Researcher: The target is flagellar protein FlbD from Eubacteriales.

Target sequence: MIVLTKRSKEQFVVNHLQIECIESIPEVKITMMNHDFFLVRETVEEIIQKIAEYNAKVQDIHREITVTDRR

Starting minibinder: SNADEDRANSATVRAGIRIIRRHIKRGVSPDPVLLVISATRKVAARIKMARIRRRNELILDRLEARARRIKAAQ

In silico complex, binder last:
């Protein structure tokens, strides 16, 4: 799950696991597996970095759950 | 820890590879795919376990070569 920004500057949430393709024409267009699409202000690199930040957070949450369960 | 970071970065590289493969299968425009490859390779370079890093870099090399052949044919 990552937060992206429409051309209008409205923010919205997407499930990055459902992204089918990313295009730059000249704006970045994200097409979802259900064929919906969004035009976003983020660059391709920024999108991948947001996925990296999400996965880092997921890994931290899993580690904290494991430590708590050992009580 | 190094293992936790490698797991997170590996998950990101897998997500990038899935996007690259889907795009190649669907689209004929290789420039966005090359951008996704470049961004994904930067994450792969952060992987500390050399065997895991090298495996992901080889996959990205093959995908890049495929994307560049498509671009050359246009």
């Amino acid at each position: 799950m990552i937060v992206l920004t429409k051309r209008s500057k409205e923010q919205f949430v997407v499930n990055h696991l459902q992204i089918e393709c990313i295009e730059s024409i000249p704006e970045v267009k994200i097409t979802m597996m259900n064929h919906d699409f969004f035009l976003v202000r983020e660059t391709v690199e920024e999108i991948i970095q947001k996925i990296a930040e999400y996965n880092a957070k997921v890994q931290d949450i899993h580690r904290e759950i494991t430590v708590t369960d050992r009580r | 820890s190094n293992a936790d970071e490698d797991r997170a970065n590996s998950a990101t590289v897998r997500a990038g590879i899935r996007i690259i493969r889907r795009h190649i299968k669907r689209g004929v425009s290789p420039d966005p795919v090359l951008l996704v490859i470049s961004a994904t390779r930067k994450v792969a370079a952060r992987i500390k376990m050399a065997r895991i890093r090298r495996r992901n870099e080889l996959i990205l090399d093959r995908l890049e070569a495929r994307a560049r052949r498509i671009k050359a044919a246009q």

Modeller: All structures and effects discussed here come from computation, not from experiment.

Researcher: What do A15E and I19T do to the starting binder?

Modeller: This variant is predicted to bind far more weakly. In the parent's first helix, Ala15 grazes target His16 and Ile51, while binder Ile19 rests against target Ile19 and Ile22. The variant has no reliable placement. Polar groups may suit this largely nonpolar patch poorly, but the two effects cannot be separated.

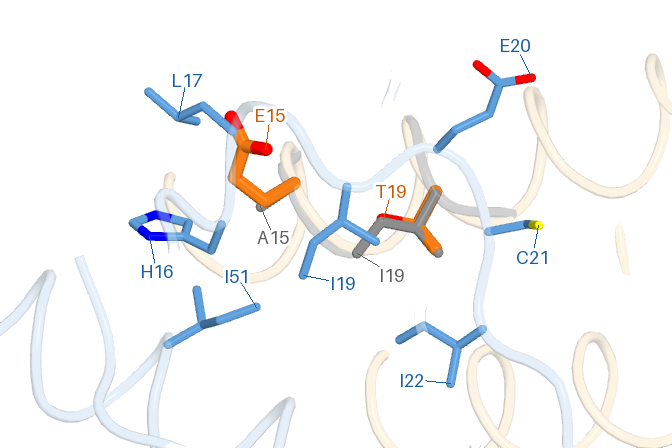
A15E and I19T overlaid on the parent's pose, with old side chains gray, new ones orange, and target residues, including His16, Ile19, Ile22 and Ile51, blue. Throughout, dashed lines are the polar contacts of just the one model drawn; the description keeps to bonds found in a majority of the models.

Researcher: And A15H alone?

Modeller: It is computed to be strongly unfavorable. Alanine's light contacts give way to an uncertain binding arrangement. Perhaps a rigid, polar ring fits badly beside target His16 and Ile51. The starting design remains the parent.

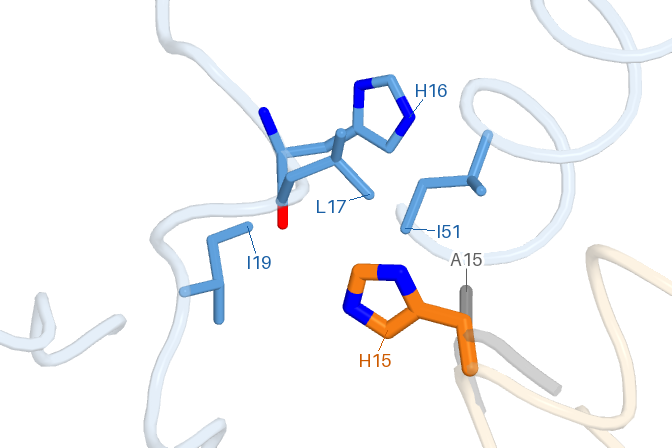
A15H beside target His16, Leu17, Ile19 and Ile51.

Researcher: How about A15L with R26K?

Modeller: The pair is expected to enhance affinity greatly, and this variant becomes the parent. Binder Leu15 settles against target His16 and Ile51, which alanine hardly reaches, plausibly burying more nonpolar surface. Further along the helix, Lys26 keeps arginine's contact with target Cys21 and forms a salt bridge to target Glu20. Binder Arg18 gains hydrogen bonds to the target backbone at Leu17 and Ile19, while binder Arg22 loses its bond to Leu17. This variant alone cannot say which edit matters more.

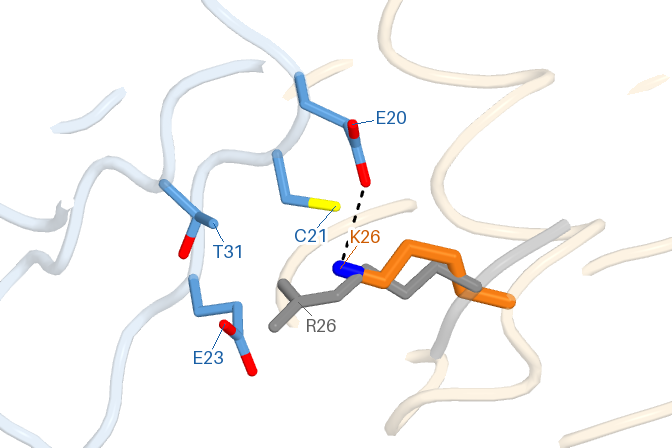
R26K beside target Glu20, Cys21 and Glu23.

Researcher: What does V43K do in the second helix?

Modeller: It is predicted to be highly deleterious. Binder Val43 sits at the edge of target Ile48 and Ala52, and with lysine no dependable complex emerges. A long, charged side chain probably pays a price for shedding water near those nonpolar residues.

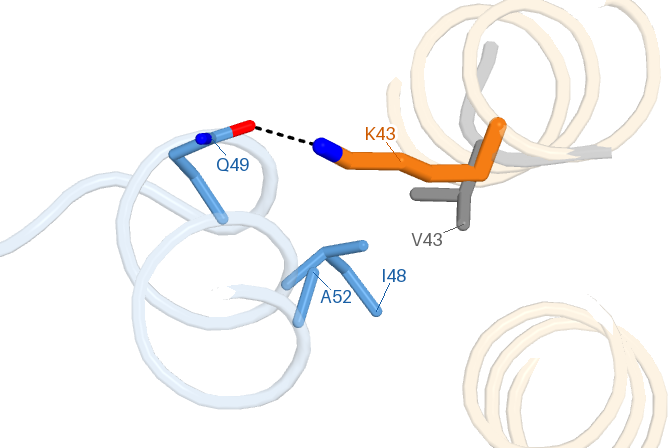
V43K near target Ile48, Gln49 and Ala52.

Researcher: What if K26R restores the arginine?

Modeller: That is predicted to be neutral, so the parent keeps Lys26. Either side chain pairs with target Glu20 and lies against target Cys21. Since this variant differs from the start only by A15L, the leucine appears to account for the earlier gain.

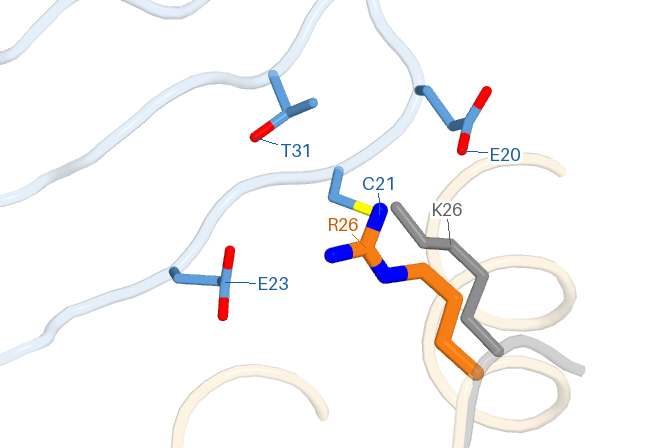
K26R beside target Glu20, Cys21 and Glu23.

Researcher: How do D4E and I19M fare together?

Modeller: They are expected to reduce affinity sharply. Near the start of the first helix, Glu4 preserves the salt bridge to target Arg63 but lacks aspartate's contact with target Gln59. Binder Met19 meets the same target residues as isoleucine, Ile19 and Ile22. Both replacements are longer and more flexible, which might cost something, but the contacts hardly explain so large a drop.

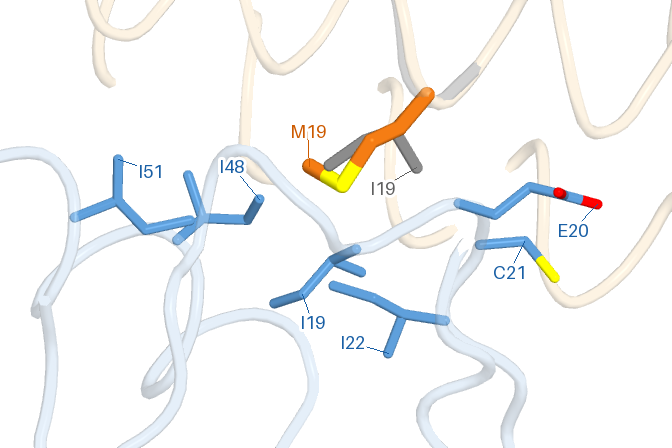
I19M among target Ile19, Ile22, Ile48 and Ile51.

Researcher: What about I19N by itself?

Modeller: The binder is predicted to bind much more weakly. It adopts a different pose, in which Asn19 hydrogen-bonds to the backbone of target Ile22 and touches target Val44. The new bond seems a poor substitute for isoleucine's hydrophobic fit against target Ile19 and Ile22.

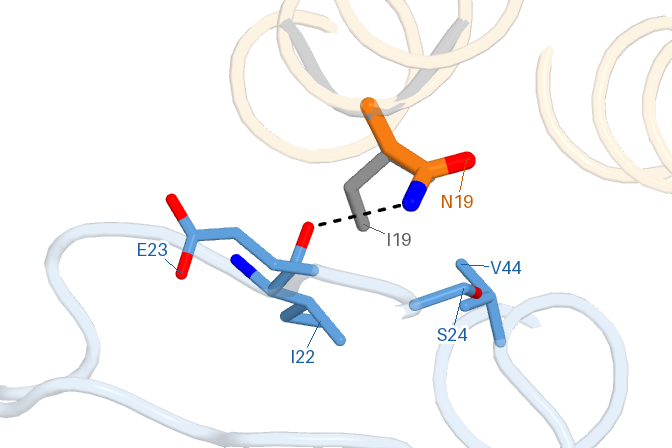
I19N near target Ile22 and Val44, with the parent overlaid on the variant's pose.

Researcher: And I19W combined with V28Y?

Modeller: This combination is computed to be very unfavorable. The binder shifts, and Trp19 lies against target Glu23 and Val44 with a hydrogen bond to target Ser24. In the binder's loop, Tyr28 finds no lasting partner, whereas valine brushes target Glu23. Tryptophan may be too bulky for isoleucine's site, although tyrosine could also contribute.

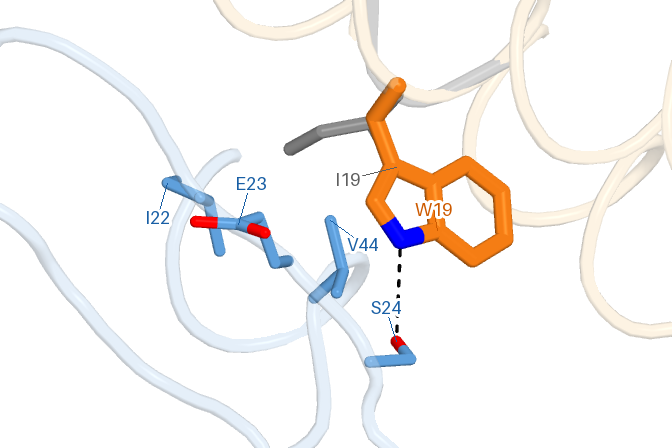
I19W near target Glu23, Ser24 and Val44, with the parent overlaid on the variant's pose.

Researcher: What happens with P32S?

Modeller: The edit is predicted to be beneficial and is carried forward. Early in the second helix, Ser32 retains proline's contact with target Glu23 and adds a hydrogen bond to the backbone of target Ser24. Binder Val28 also closes in on Glu23. Proline cannot donate a hydrogen bond, so a small polar residue plausibly makes better use of this target strand.

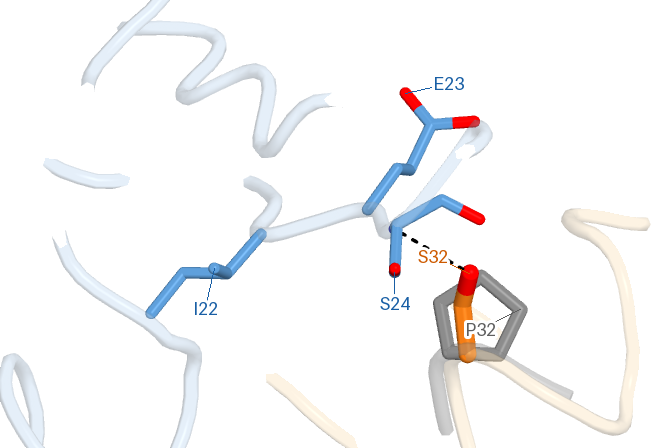
P32S beside target Ile22, Glu23 and Ser24.

Researcher: On that parent, what do A8Q and I19L do?

Modeller: They are expected to reduce affinity substantially. In the first helix, Gln8 extends alanine's contact with target Asn55 to Ala56 and Gln59, while Leu19 keeps target Ile19 but loses Ile22. Binder Thr12 and Leu15 part from target Ile51 and His16, respectively, and binder Arg18 loses its bond to target Leu17. Despite a new bond from binder Arg22 to the backbone of target Glu20, the helix seems less well seated, through either edit or both.

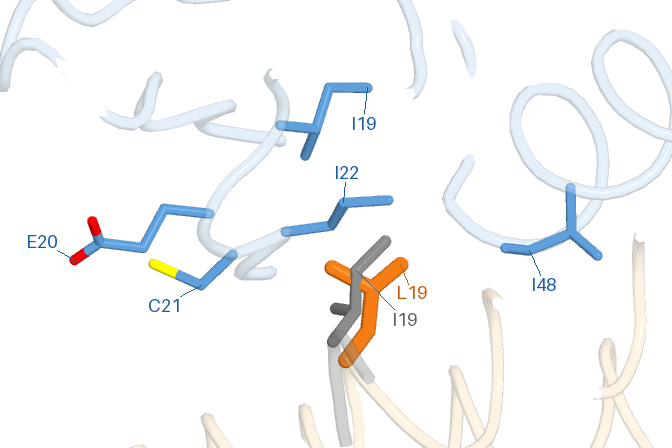
I19L among target Ile19, Cys21, Ile22 and Ile48.

Researcher: How does H23V with T40L compare?

Modeller: Far weaker binding is predicted. In the parent, His23 lies against target Cys21 and Ile22 and hydrogen-bonds to the latter's backbone, while Thr40 in the second helix skims target Ile48. The variant cannot be placed with confidence. Valine's branching or leucine's bulk might interfere, but there are no new contacts to judge by.

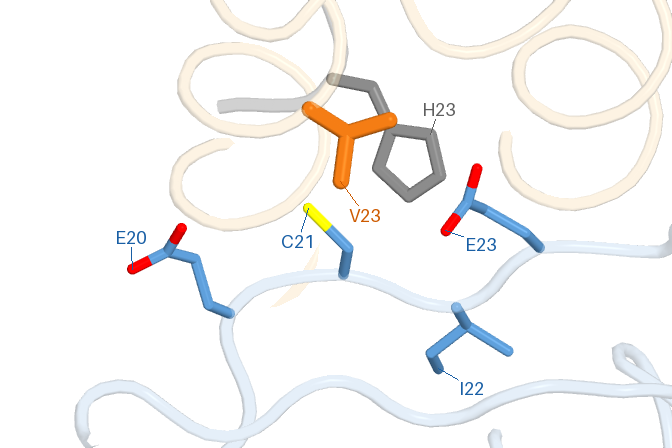
H23V overlaid on the parent's pose, near target Cys21 and Ile22.

Researcher: What about A8K and K42Y?

Modeller: Together they are predicted to be severely deleterious. The parent's Ala8 sits against target Asn55, and its Lys42, in the second helix, forms a salt bridge with target Glu45. Tyrosine cannot supply that charge, and lysine might crowd position 8. With no trustworthy pose for the variant, both explanations remain tentative.

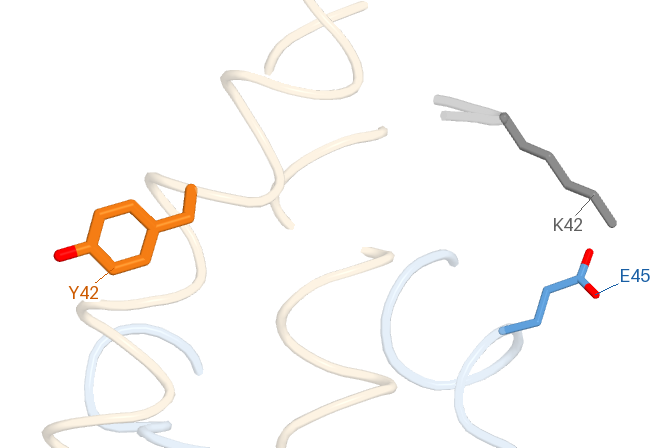
K42Y overlaid on the parent's pose, near target Glu45.

Researcher: Suppose I19M comes with V43I.

Modeller: Predicted affinity is essentially unchanged, and the parent stays. Binder Met19 again contacts target Ile19 and Ile22. Binder Ile43 only grazes target Ile48, Gln49 and Ala52, where valine rests against Ala52. Methionine thus seems tolerable here, casting suspicion on D4E in the earlier pair, though the parents differ and V43I could be compensating.

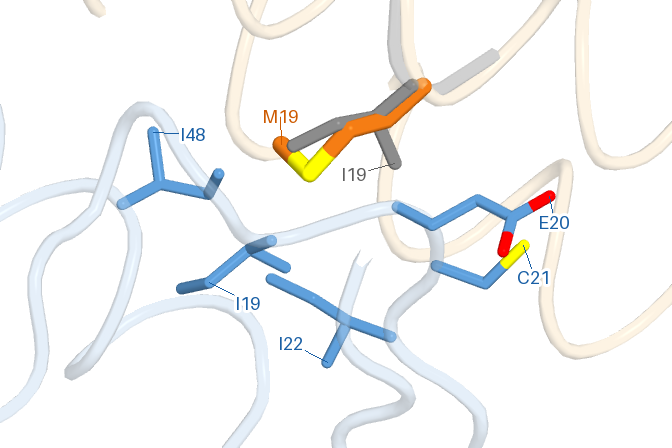
I19M among target Ile19, Cys21, Ile22 and Ile48.

Researcher: What does T40W do alone?

Modeller: It is computed to be strongly unfavorable. Threonine scarcely reaches target Ile48, whereas tryptophan presses against both Ile48 and Ile51. However, binder Ala8, Thr12 and Leu15 lose their respective contacts with target Asn55, Ile51 and His16. The large ring apparently gains its place at the first helix's expense.

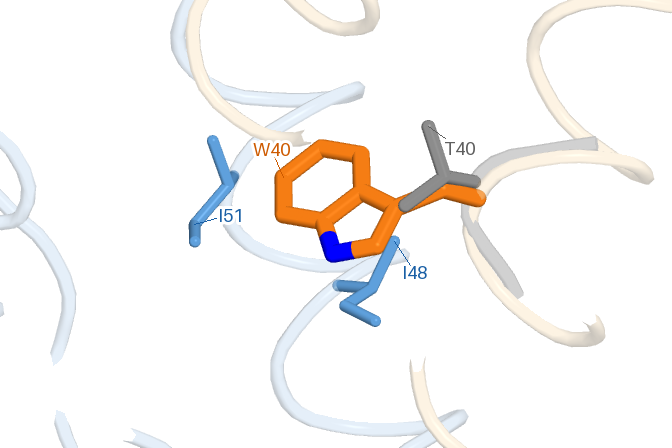
T40W beside target Ile48 and Ile51.

Researcher: And A8E with K42M?

Modeller: This variant is predicted to bind much more weakly. Binder Glu8 touches target Asn55 just as alanine does, while Met42 gives up the salt bridge and packing with target Glu45 for a faint contact with Gln49. Losing that pairing is a plausible cost, but so is placing a charge at position 8.

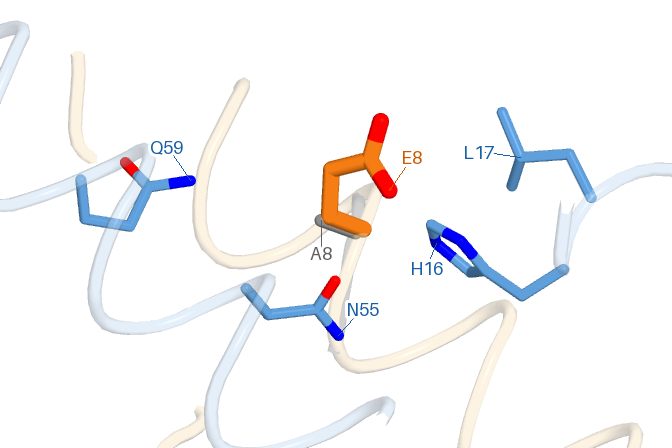
A8E near target Asn55 and Gln59, with the parent overlaid on the variant's pose.

Researcher: How about A11N with K42N?

Modeller: These edits are predicted to be neutral and are not kept. Binder position 11 stays at the fringe of target Asn55. Binder Asn42 replaces the salt bridge to target Glu45 with a hydrogen bond, and binder His23 loses its packing against target Ile22. This suggests that an uncharged polar partner can satisfy Glu45.

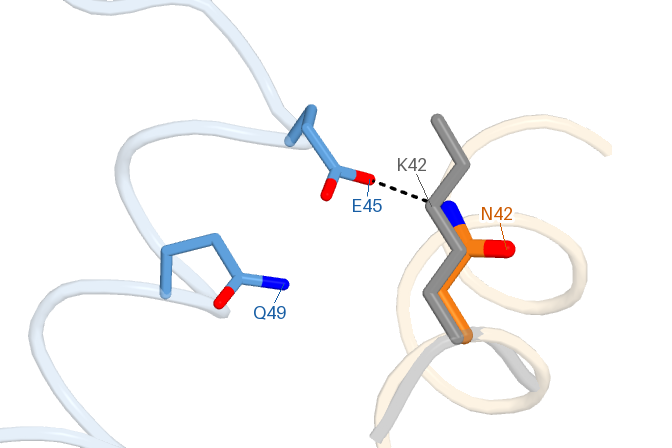
K42N beside target Glu45 and Gln49.

Researcher: What is the effect of R46K?

Modeller: It is expected to leave affinity about the same, so the parent stands. Arg46, in the binder's second helix, hydrogen-bonds to target Gln49, which lysine only just reaches. That bond appears to contribute little, perhaps because water can replace it.

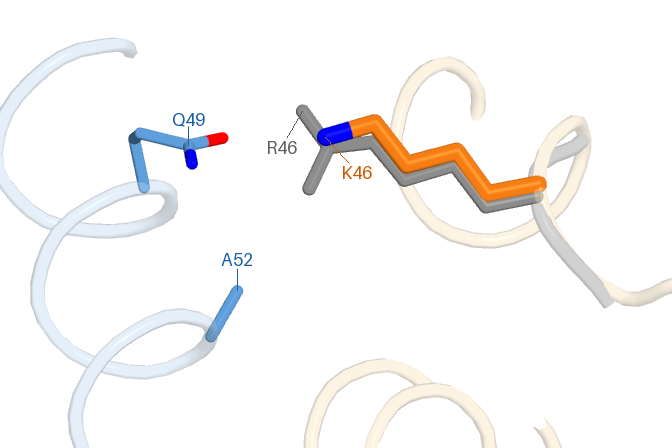
R46K near target Gln49 and Ala52.

Researcher: What about H23G together with R46M?

Modeller: The variant is predicted to bind more tightly and becomes the parent. Binder Gly23 loses histidine's packing and its bond to the backbone of target Ile22, retaining only a glancing contact with Cys21. Binder Met46 drops the bond to target Gln49 and has no persistent partner. Meanwhile, binder Ile19 and Val28 gain contact with target Cys21, and binder Lys26 lies closer along target Glu20. Removing the ring may let its neighbors approach the strand, but neither edit is isolated.

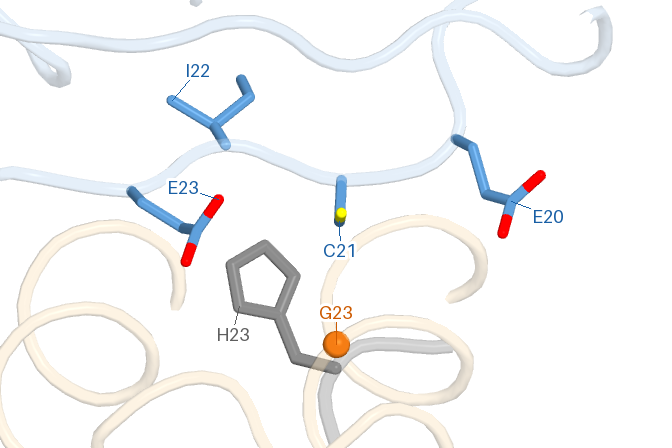
H23G beside target Glu20, Cys21, Ile22 and Glu23.

Researcher: And V43L?

Modeller: It is computed to be neutral, and valine is retained. Binder Leu43 makes fuller contact with target Ala52, while valine lightly touches both Ile48 and Ala52. This position seems to accept several aliphatic shapes without rewarding extra size.

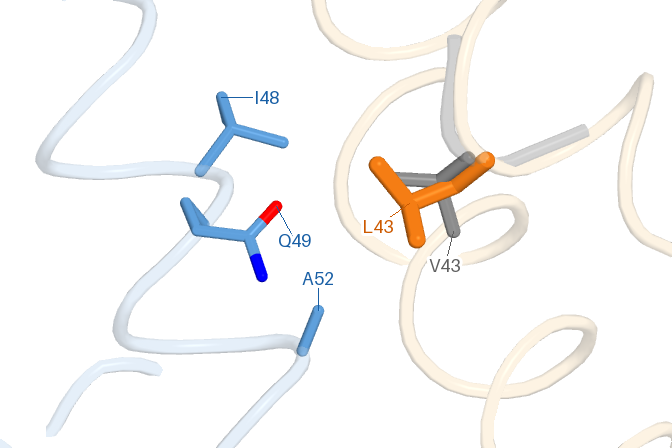
V43L near target Ile48, Gln49 and Ala52.

Researcher: Which design comes out best overall?

Modeller: The one carrying A15L, H23G, R26K, P32S and R46M. It is predicted to bind far more tightly than the start, and its interface is modelled with confidence.

Final sequence: SNADEDRANSATVRLGIRIIRRGIKKGVSPDSVLLVISATRKVAAMIKMARIRRRNELILDRLEARARRIKAAQ

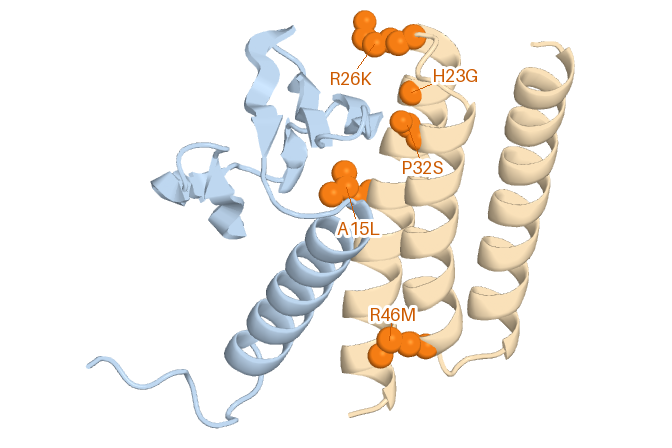
The final complex, with the target pale blue, the binder pale orange, and side chains that differ from the start as orange spheres.

Researcher: So what does this target want from a binder?

Modeller: The predictions favor a nonpolar center on the first helix, with leucine at position 15 against target His16 and Ile51, and isoleucine, or possibly methionine, at 19 against target Ile19 and Ile22. Binder Thr12, Leu35, Val36 and Ala39 extend the packing along the target helix, although no variant tests them.

Around that center, they favor matched polar partners: lysine or arginine at 26 for target Glu20, serine at 32 for the backbone of target Ser24, and lysine or asparagine at 42 for target Glu45. The best model also keeps binder Asp4 paired with target Arg63 and binder Arg18 bonded to the target backbone. Alanine at 8 and glycine at 23 look suitable, though the evidence comes only from paired edits. Position 43 suits a modest aliphatic residue, and 46 appears to need no target contact.

The predictions argue against histidine at 15, asparagine at 19, tryptophan at 40 and lysine at 43. More broadly, they disfavor polar groups in the nonpolar center, and bulk that adds local contacts while unseating the first helix.